Client: The target is the beta subunit of beta-galactosidase from candidate-phyla bacteria, or possibly one domain of it: MIFDYIKNMDKYKNLNPRFEKAFAFIQTADLENLPVGKHMIEGDDIYASVTKYKTKTEGYLEAHVKYIDIQLITKGIEQIGFFGLEDQEIRDHYDDEKDIAFYFGDCEHLILQPGLFAIFFPKDLHKPGISVYSPVEVKKIVVKVRV

The starting design is a 94-residue minibinder: ELEASARREDDEIVVTITDPEYEQTYVLIVDESELSPGKPVPIKYLYVYDLDGNELPISDPAGTSSLYDAEVSVDDDGNIVVEFDDFEFVLELQ

In silico complex, binder last:
């Protein structure tokens, strides 16, 4: 997984052939005013999902097979649990239609704030939206990039 | 704040929950054949949509993890009861 400042994003652009276009969107769009919902960037190969939610104390480790997650927020603060996918106990088996599976397990945590981003590849378990101090509202942008 | 409704579609019960504050609609589906009075069942499918009707990816923490644990039952009057976290909805079947 990758965790860095958005200003350093270009050093990772060669890790996937679609990252250059995904990063260009992140660097040029008016992210603070991007409406909640789905935004197509390049058909089904690259799209953005914009959501709002309140952080919480518990969650589950998740993974995706078909898409890479590029996660950033424009408002609020959250912890994201992360760990490498190996042989963790499955909570919910992979759902091919929804491109998601859920796992039990221990994880490390990063703190996501405006100006930072994280990239979760298919083998990067992540548990987003965990409160740092108390529940707060977050506006999150997830750019989905087809593997 | 949350708006909810329940309807029958073929052999399924479809529960729709709209959160206008977070601008999302959740659709929970259970098999009608699994419902009996006083017997909660887990949801079969969960979908998340934006207000324009586009399907959003399932991701905790967009509120979807507690909805995965939602239970659906029917009461003695034939109403659909949906329970998750501290919320309970009692919905007339349309």
């Amino acid at each position: 997984m990758i965790f860095d400042y958005i200003k350093n994003m270009d050093k990772y652009k060669n890790l996937n052939p679609r990252f250059e276009k995904a990063f260009a969107f992140i660097q040029t769009a008016d992210l603070e005013n991007l409406p909640v919902g789905k935004h197509m960037i390049e058909g089904d190969d690259i799209y953005a999902s914009v959501t709002k939610y309140k952080t919480k104390t518990e969650g589950y480790l998740e993974a995706h097979v078909k898409y890479i997650d590029i996660q950033l927020i424009t408002k609020g603060i959250e912890q994201i649990g992360f760990f490498g996918l190996e042989d963790q106990e499955i909570r919910d088996h992979y759902d091919d239609e929804k491109d998601i599976a859920f796992y039990f397990g221990d994880c490390e945590h990063l703190i996501l704030q405006p100006g930072l981003f994280a990239i979760f590849f298919p083998k990067d378990l992540h548990k987003p939206g965990i409160s740092v101090y108390s529940p707060v509202e977050v506006k999150k942008i997830v750019v989905k990039v087809r593997v | 704040e949350l708006e909810a409704s329940a309807r029958r579609e073929d052999d399924e019960i479809v529960v729709t929950i709209t959160d206008p504050e977070y601008e999302q609609t959740y659709v929970l589906i259970v098999d009608e054949s699994e419902l009996s009075p006083g017997k909660p069942v887990p949801i079969k499918y969960l979908y998340v949509y934006d207000l324009d009707g586009n399907e959003l990816p399932i991701s905790d923490p967009a509120g979807t993890s507690s909805l995965y644990d939602a239970e659906v039952s029917v009461d003695d009057d034939g109403n659909i009861v949906v329970e998750f976290d501290d919320f309970e909805f009692v919905l007339e079947l349309q």

Where does it sit?

Consultant: Across target strands carrying G37, K52 and F102, and loops carrying R91 and K98. Every structure and binding outcome here is computed, with no affinity measurement behind it. Each variant is made from the current lead, initially the starting design, and compared with it.

Client: What happens with S59H plus D69Y?

Consultant: Binder loop residue S59 hydrogen-bonds to target E62, while helical D69 hydrogen-bonds to target Y60 and forms a salt bridge with R91. Predicted binding is much weaker, and no reliable pose emerges. Rings may crowd these small polar sites, though either edit could be responsible.

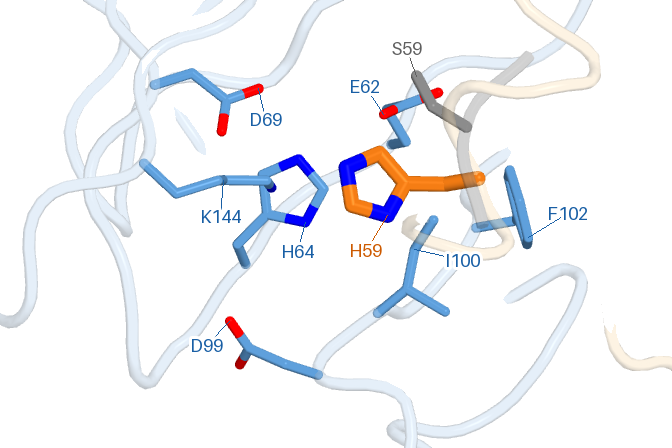
S59H overlaid on the lead's pose near target E62 and H64, with the old side chain gray, the new one orange and target residues blue. Dashes in these pictures mark polar contacts in a single prediction; the text goes by what most predictions agree on, which may be fewer bonds.

Client: And G63Q?

Consultant: This loop glycine has no lasting target contact. The edit is predicted to impair binding severely, leaving the binder's placement uncertain. The loop may need glycine's flexibility or small size.

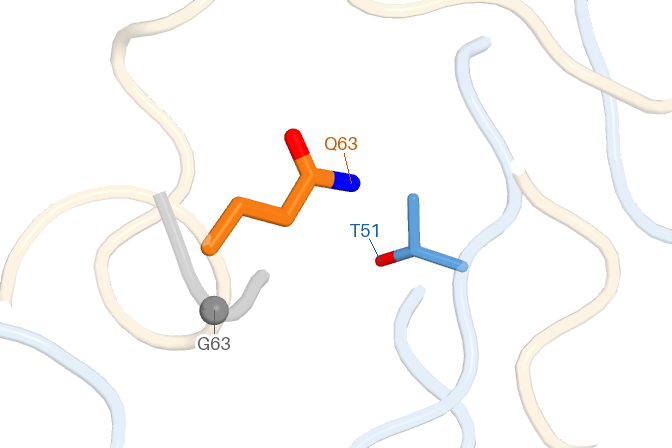
G63Q overlaid on the lead's pose beside target T51.

Client: What about E23Y?

Consultant: E23, on the binder's third strand, lies against target V36 and pairs with K52. Tyrosine is predicted to be highly damaging. No dependable pose remains, plausibly because the salt bridge is gone.

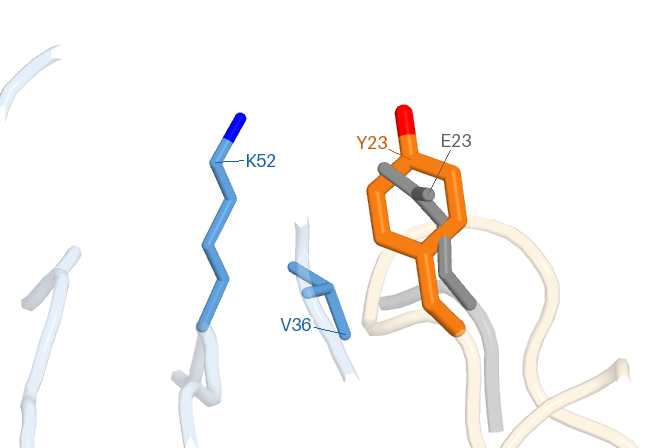
E23Y with target V36 and K52.

Client: D69A by itself?

Consultant: It removes the carboxylate that engages target Y60 and R91. Predicted binding is weaker, without a settled pose, which suggests that this aspartate helps anchor the helix.

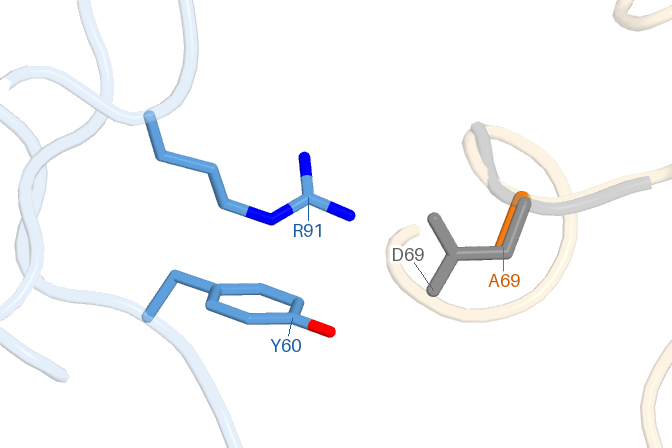
D69A overlaid on the lead's pose near target Y60 and R91.

Client: Q24Y with L46Y?

Consultant: Both are strand residues. Q24 hydrogen-bonds to the backbone of target K52, and L46's backbone bonds to target K98. The pair is predicted to impair binding greatly, and the arrangement becomes uncertain. Lost glutamine bonding or added bulk might explain it.

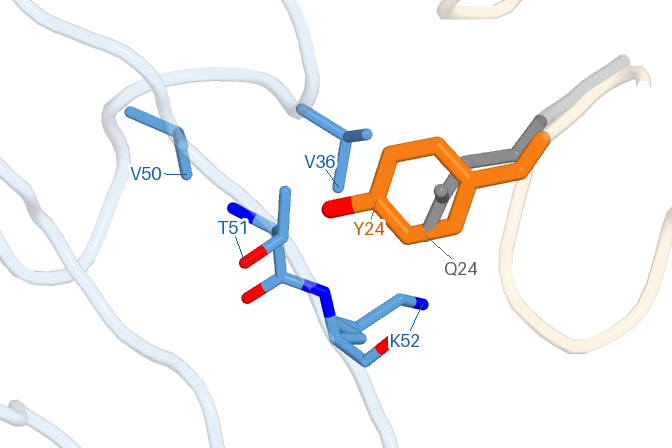
Q24Y overlaid on the lead's pose near target T51 and K52.

Client: E21V with I58R?

Consultant: Both sit in loops, E21 grazing target K52 and I58 resting against target K98 and I100. Predicted binding is far weaker, with no trustworthy pose. Arginine beside a lysine could be repulsive, but its effect isn't separated from valine's.

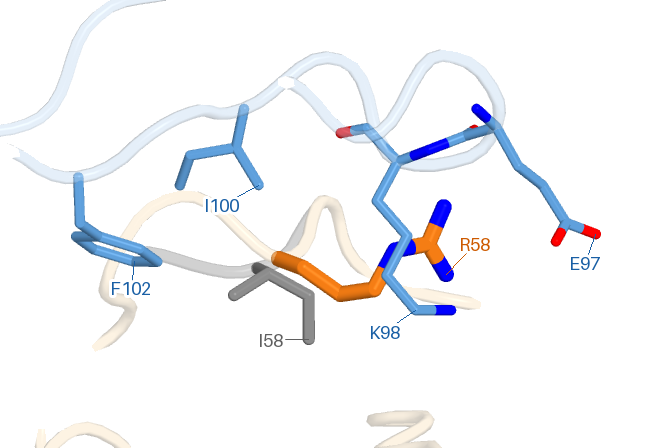
I58R overlaid on the lead's pose near target K98 and I100.

Client: S59R and D69N?

Consultant: These replace the binder's partners for target E62 and for Y60 and R91. Together they are predicted to be very damaging, and the binder finds no clear position. Asparagine cannot form the salt bridge, and arginine may be too large.

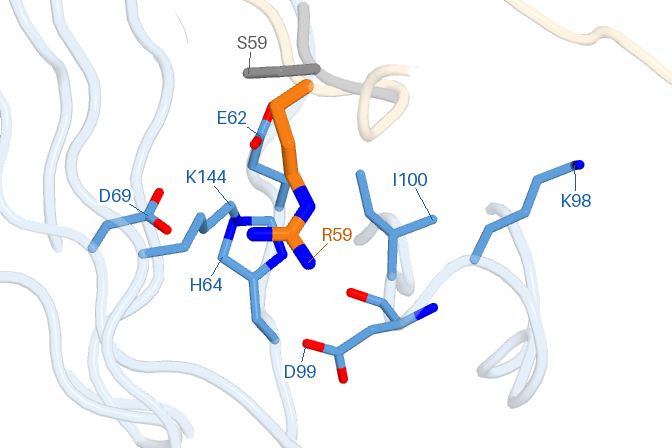
S59R overlaid on the lead's pose near target E62, H64 and K144.

Client: What does P61A do?

Consultant: This loop proline nestles against target Y53, P128 and G129. Alanine is predicted to impair binding, and the pose is unresolved. It may offer neither proline's fit nor enough freedom for the loop to rearrange.

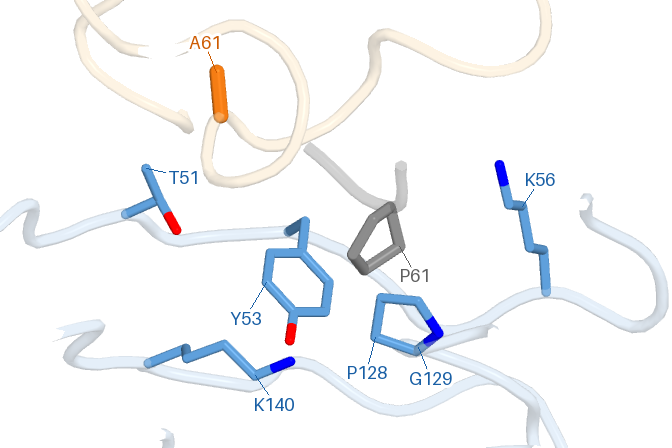
P61A overlaid on the lead's pose near target Y53, P128 and G129.

Client: And S65E?

Consultant: S65, in the binder's helix, hydrogen-bonds to target K56 and touches Y60. Predicted binding is much weaker, with no convincing pose. Glutamate may be too long here, despite the neighbouring lysine.

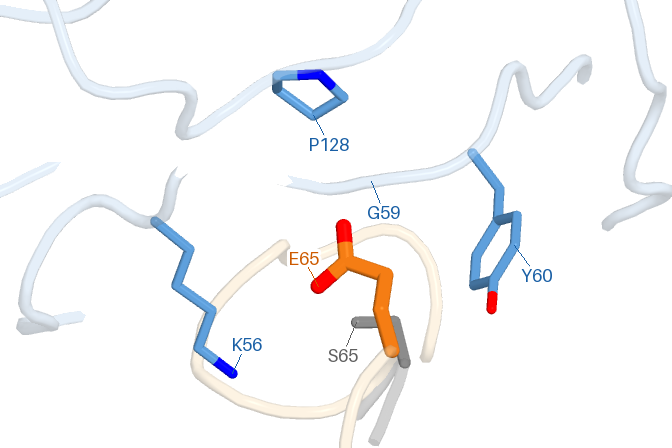
S65E with target K56 and Y60.

Client: P42R with P61G?

Consultant: Loop residue P42 has no regular target partner, while P61 meets target Y53, P128 and G129. The combination is predicted to improve binding and becomes the current lead. R42 forms a salt bridge with target D92, though close to positively charged R91. G61 only brushes the proline's former partners, and binder S65 loses its contacts. The new charge pair or a freer loop could account for the gain.

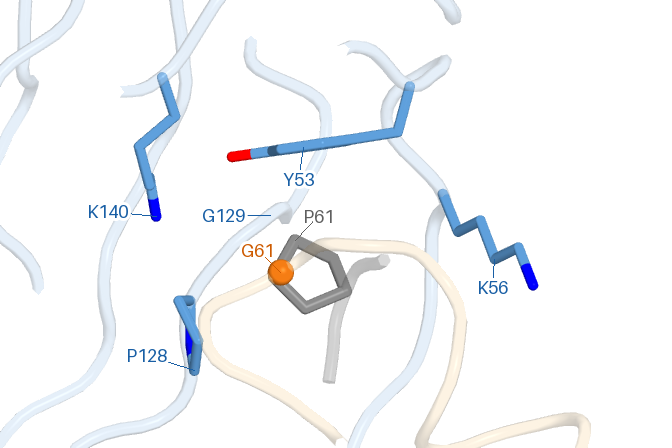
P61G with target Y53, P128 and G129.

Client: Y45D with A62G?

Consultant: Y45, on the fourth strand, makes no persistent target contact, and loop residue A62 leans on target T51. Predicted binding is stronger, so both edits carry forward. D45 pairs with target K98, despite nearby D95, while binder E55 loses its bridge to that lysine. G62 skims target Y53 and K56. Extra flexibility may help, but neither edit is isolated.

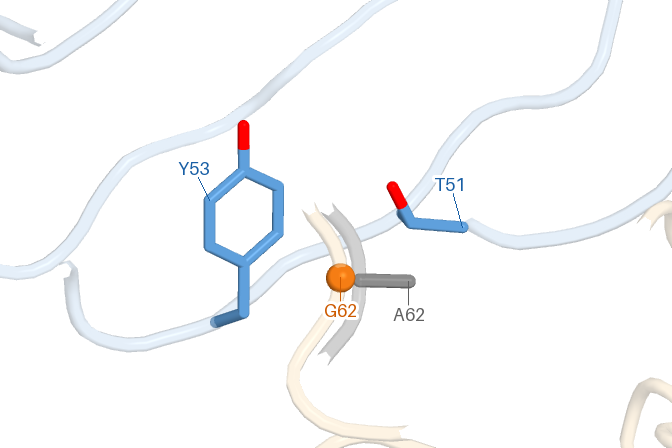
A62G with target T51 and Y53.

Client: G63W and Y68H?

Consultant: In the current lead, G63 grazes target Y53, and helical Y68 lies against target D92 and F102. This variant is predicted to be damaging. W63 scarcely reaches target K56, and H68 keeps only F102, although binder D69 gains packing with target Y60. As with G63Q, losing glycine may hinder the loop; histidine's smaller ring could also matter.

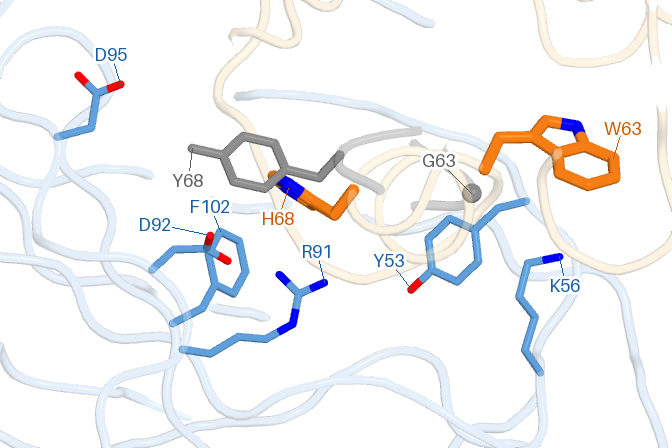
Y68H and G63W with target Y53, K56, D92 and F102.

Client: E23D with D69E?

Consultant: E23 touches target V36 and bridges to K52, while D69 bridges to target R91. Although both charges are kept, predicted binding is far weaker. D23 retains V36 but loses K52. E69 retains R91 and adds packing and a hydrogen bond with target Y60. The shorter reach at 23 is the likelier cause, consistent with E23Y.

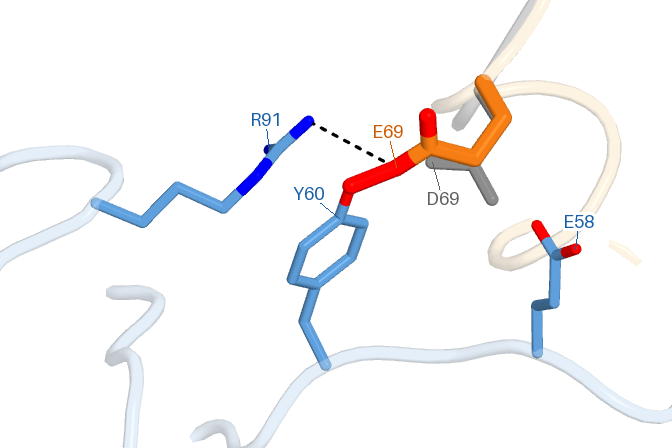
D69E near target Y60 and R91, with the earlier binder overlaid on the variant's pose.

Client: Y22L plus D50E?

Consultant: In the binder's loops, Y22 lies against target K52, Y53 and E137, and D50 touches target G37 and hydrogen-bonds to K38's backbone. The edits are predicted to impair binding sharply, with no secure pose. Leucine may cover that patch less well than an aromatic ring, though glutamate could contribute.

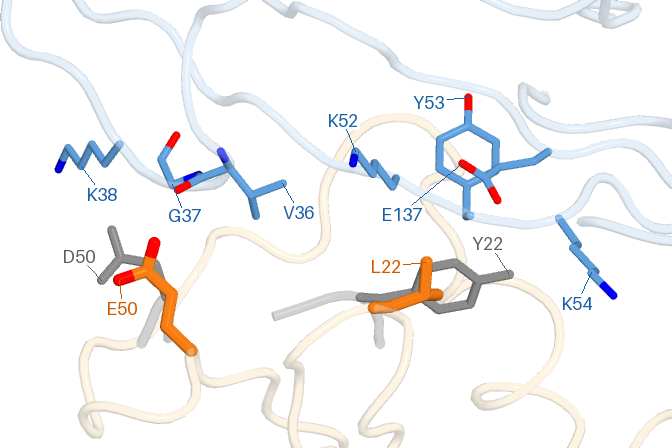
Y22L and D50E with target G37, K38, K52, Y53 and E137.

Client: D50N plus P57M?

Consultant: D50 has those same partners, and loop residue P57 sits against target Y47, S49 and K144. Predicted binding is again much weaker and the placement unclear. Proline may shape this loop, but the edits cannot be separated.

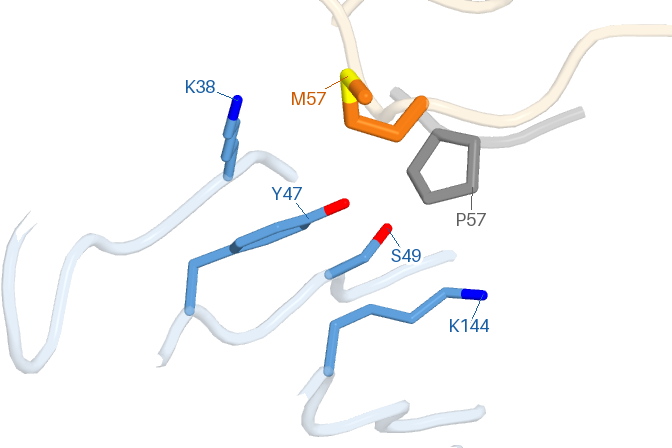
P57M with target Y47, S49 and K144.

Client: E21D and D45E?

Consultant: E21 is near the similarly charged target E137, and D45 pairs with target K98, close to D95. The swaps are predicted to be damaging. D21 just brushes target K52, while E45 keeps aspartate's contacts. Elsewhere, binder Q24 and L46 gain contacts, and binder Y47, D50 and P57 lose some. These mixed changes give no clear explanation.

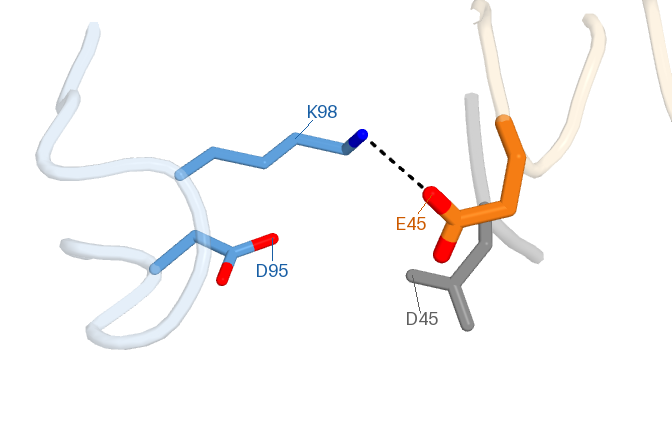
D45E with target D95 and K98.

Client: What about L56I?

Consultant: This loop leucine rests on target G37 and K38. Isoleucine is predicted to be advantageous and joins the current lead. The pose shifts: I56 meets target G37 and T51, and binder Q24 gains target V36, T51 and a hydrogen bond to K52's backbone. Binder D45 and Y47 lose target K98, and D50 loosens from target G37. Branching nearer the backbone may seat the loop better against these strands.

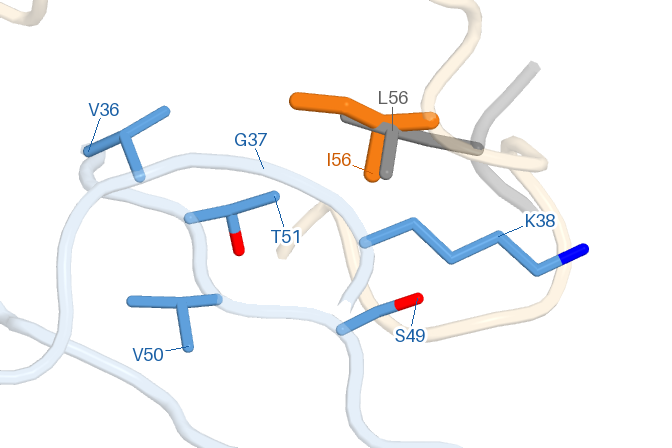
L56I with target G37, K38 and T51.

Client: D50T with E71K?

Consultant: D50 now only skims target V36 and G37, and strand residue E71 has no stable target contact. The pair is predicted to be tolerated, with binding about unchanged, and is not carried forward. T50 is equally peripheral and K71 finds no partner, which probably explains it.

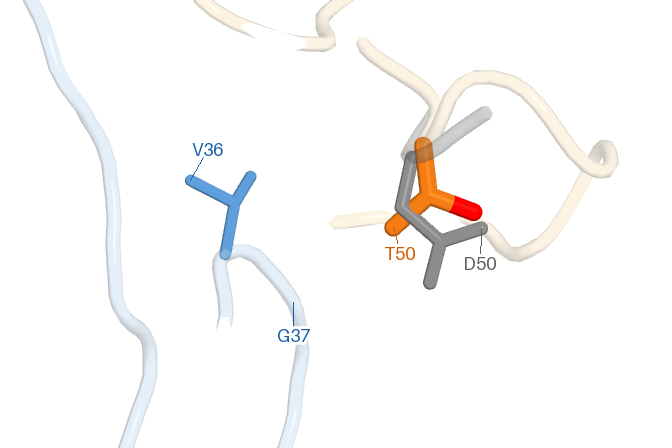
D50T with target V36 and G37.

Client: Which design is best overall?

Consultant: The one carrying P42R, Y45D, L56I, P61G and A62G. Its modelled interface is confident, and its predicted binding is far stronger than the starting design's.

Its sequence is: ELEASARREDDEIVVTITDPEYEQTYVLIVDESELSPGKPVRIKDLYVYDLDGNEIPISDGGGTSSLYDAEVSVDDDGNIVVEFDDFEFVLELQ

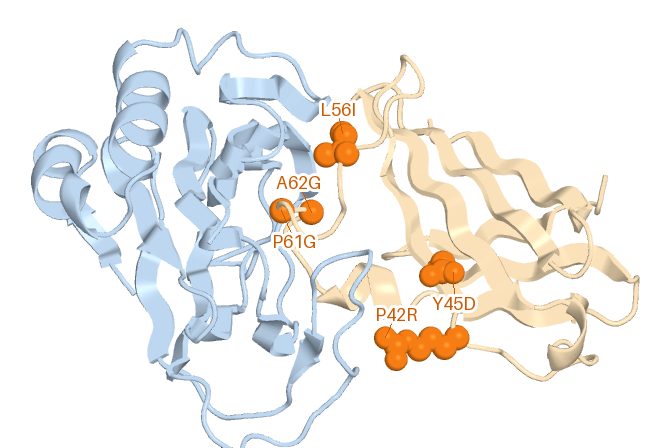
The final complex, with the target pale blue, the binder pale orange and side chains changed from the start as orange spheres.

Client: So what does this target want?

Consultant: Along the target strands, the predictions favor binder E23 reaching target K52, Q24 bonding to that residue's backbone, aromatic Y22 covering target K52, Y53 and E137, and isoleucine at 56 against target G37 and T51.

In the final pose, binder P57 and I58 rest on target K38 and K98, respectively. Small S59 bonds through its backbone to target H64 and K144, and binder D60 engages target Y47, S49 and K144. Glycines at binder 61 to 63 appear suitable, though only 63 has support from a lone edit.

On the helix, the predictions favor small S65 and aromatic Y68 against target F102, and an acid at 69 for target Y60 and R91. Binder R42 pairs with target D92, and binder D85 and D86, never edited, pair with target K56.

They argue against bulk at binder 63 or 65, alanine at 61, and removing the charge at 23 or 69. Enlarging 59, making 58 positive and shortening 23 also look unfavorable, though that evidence comes only from paired edits.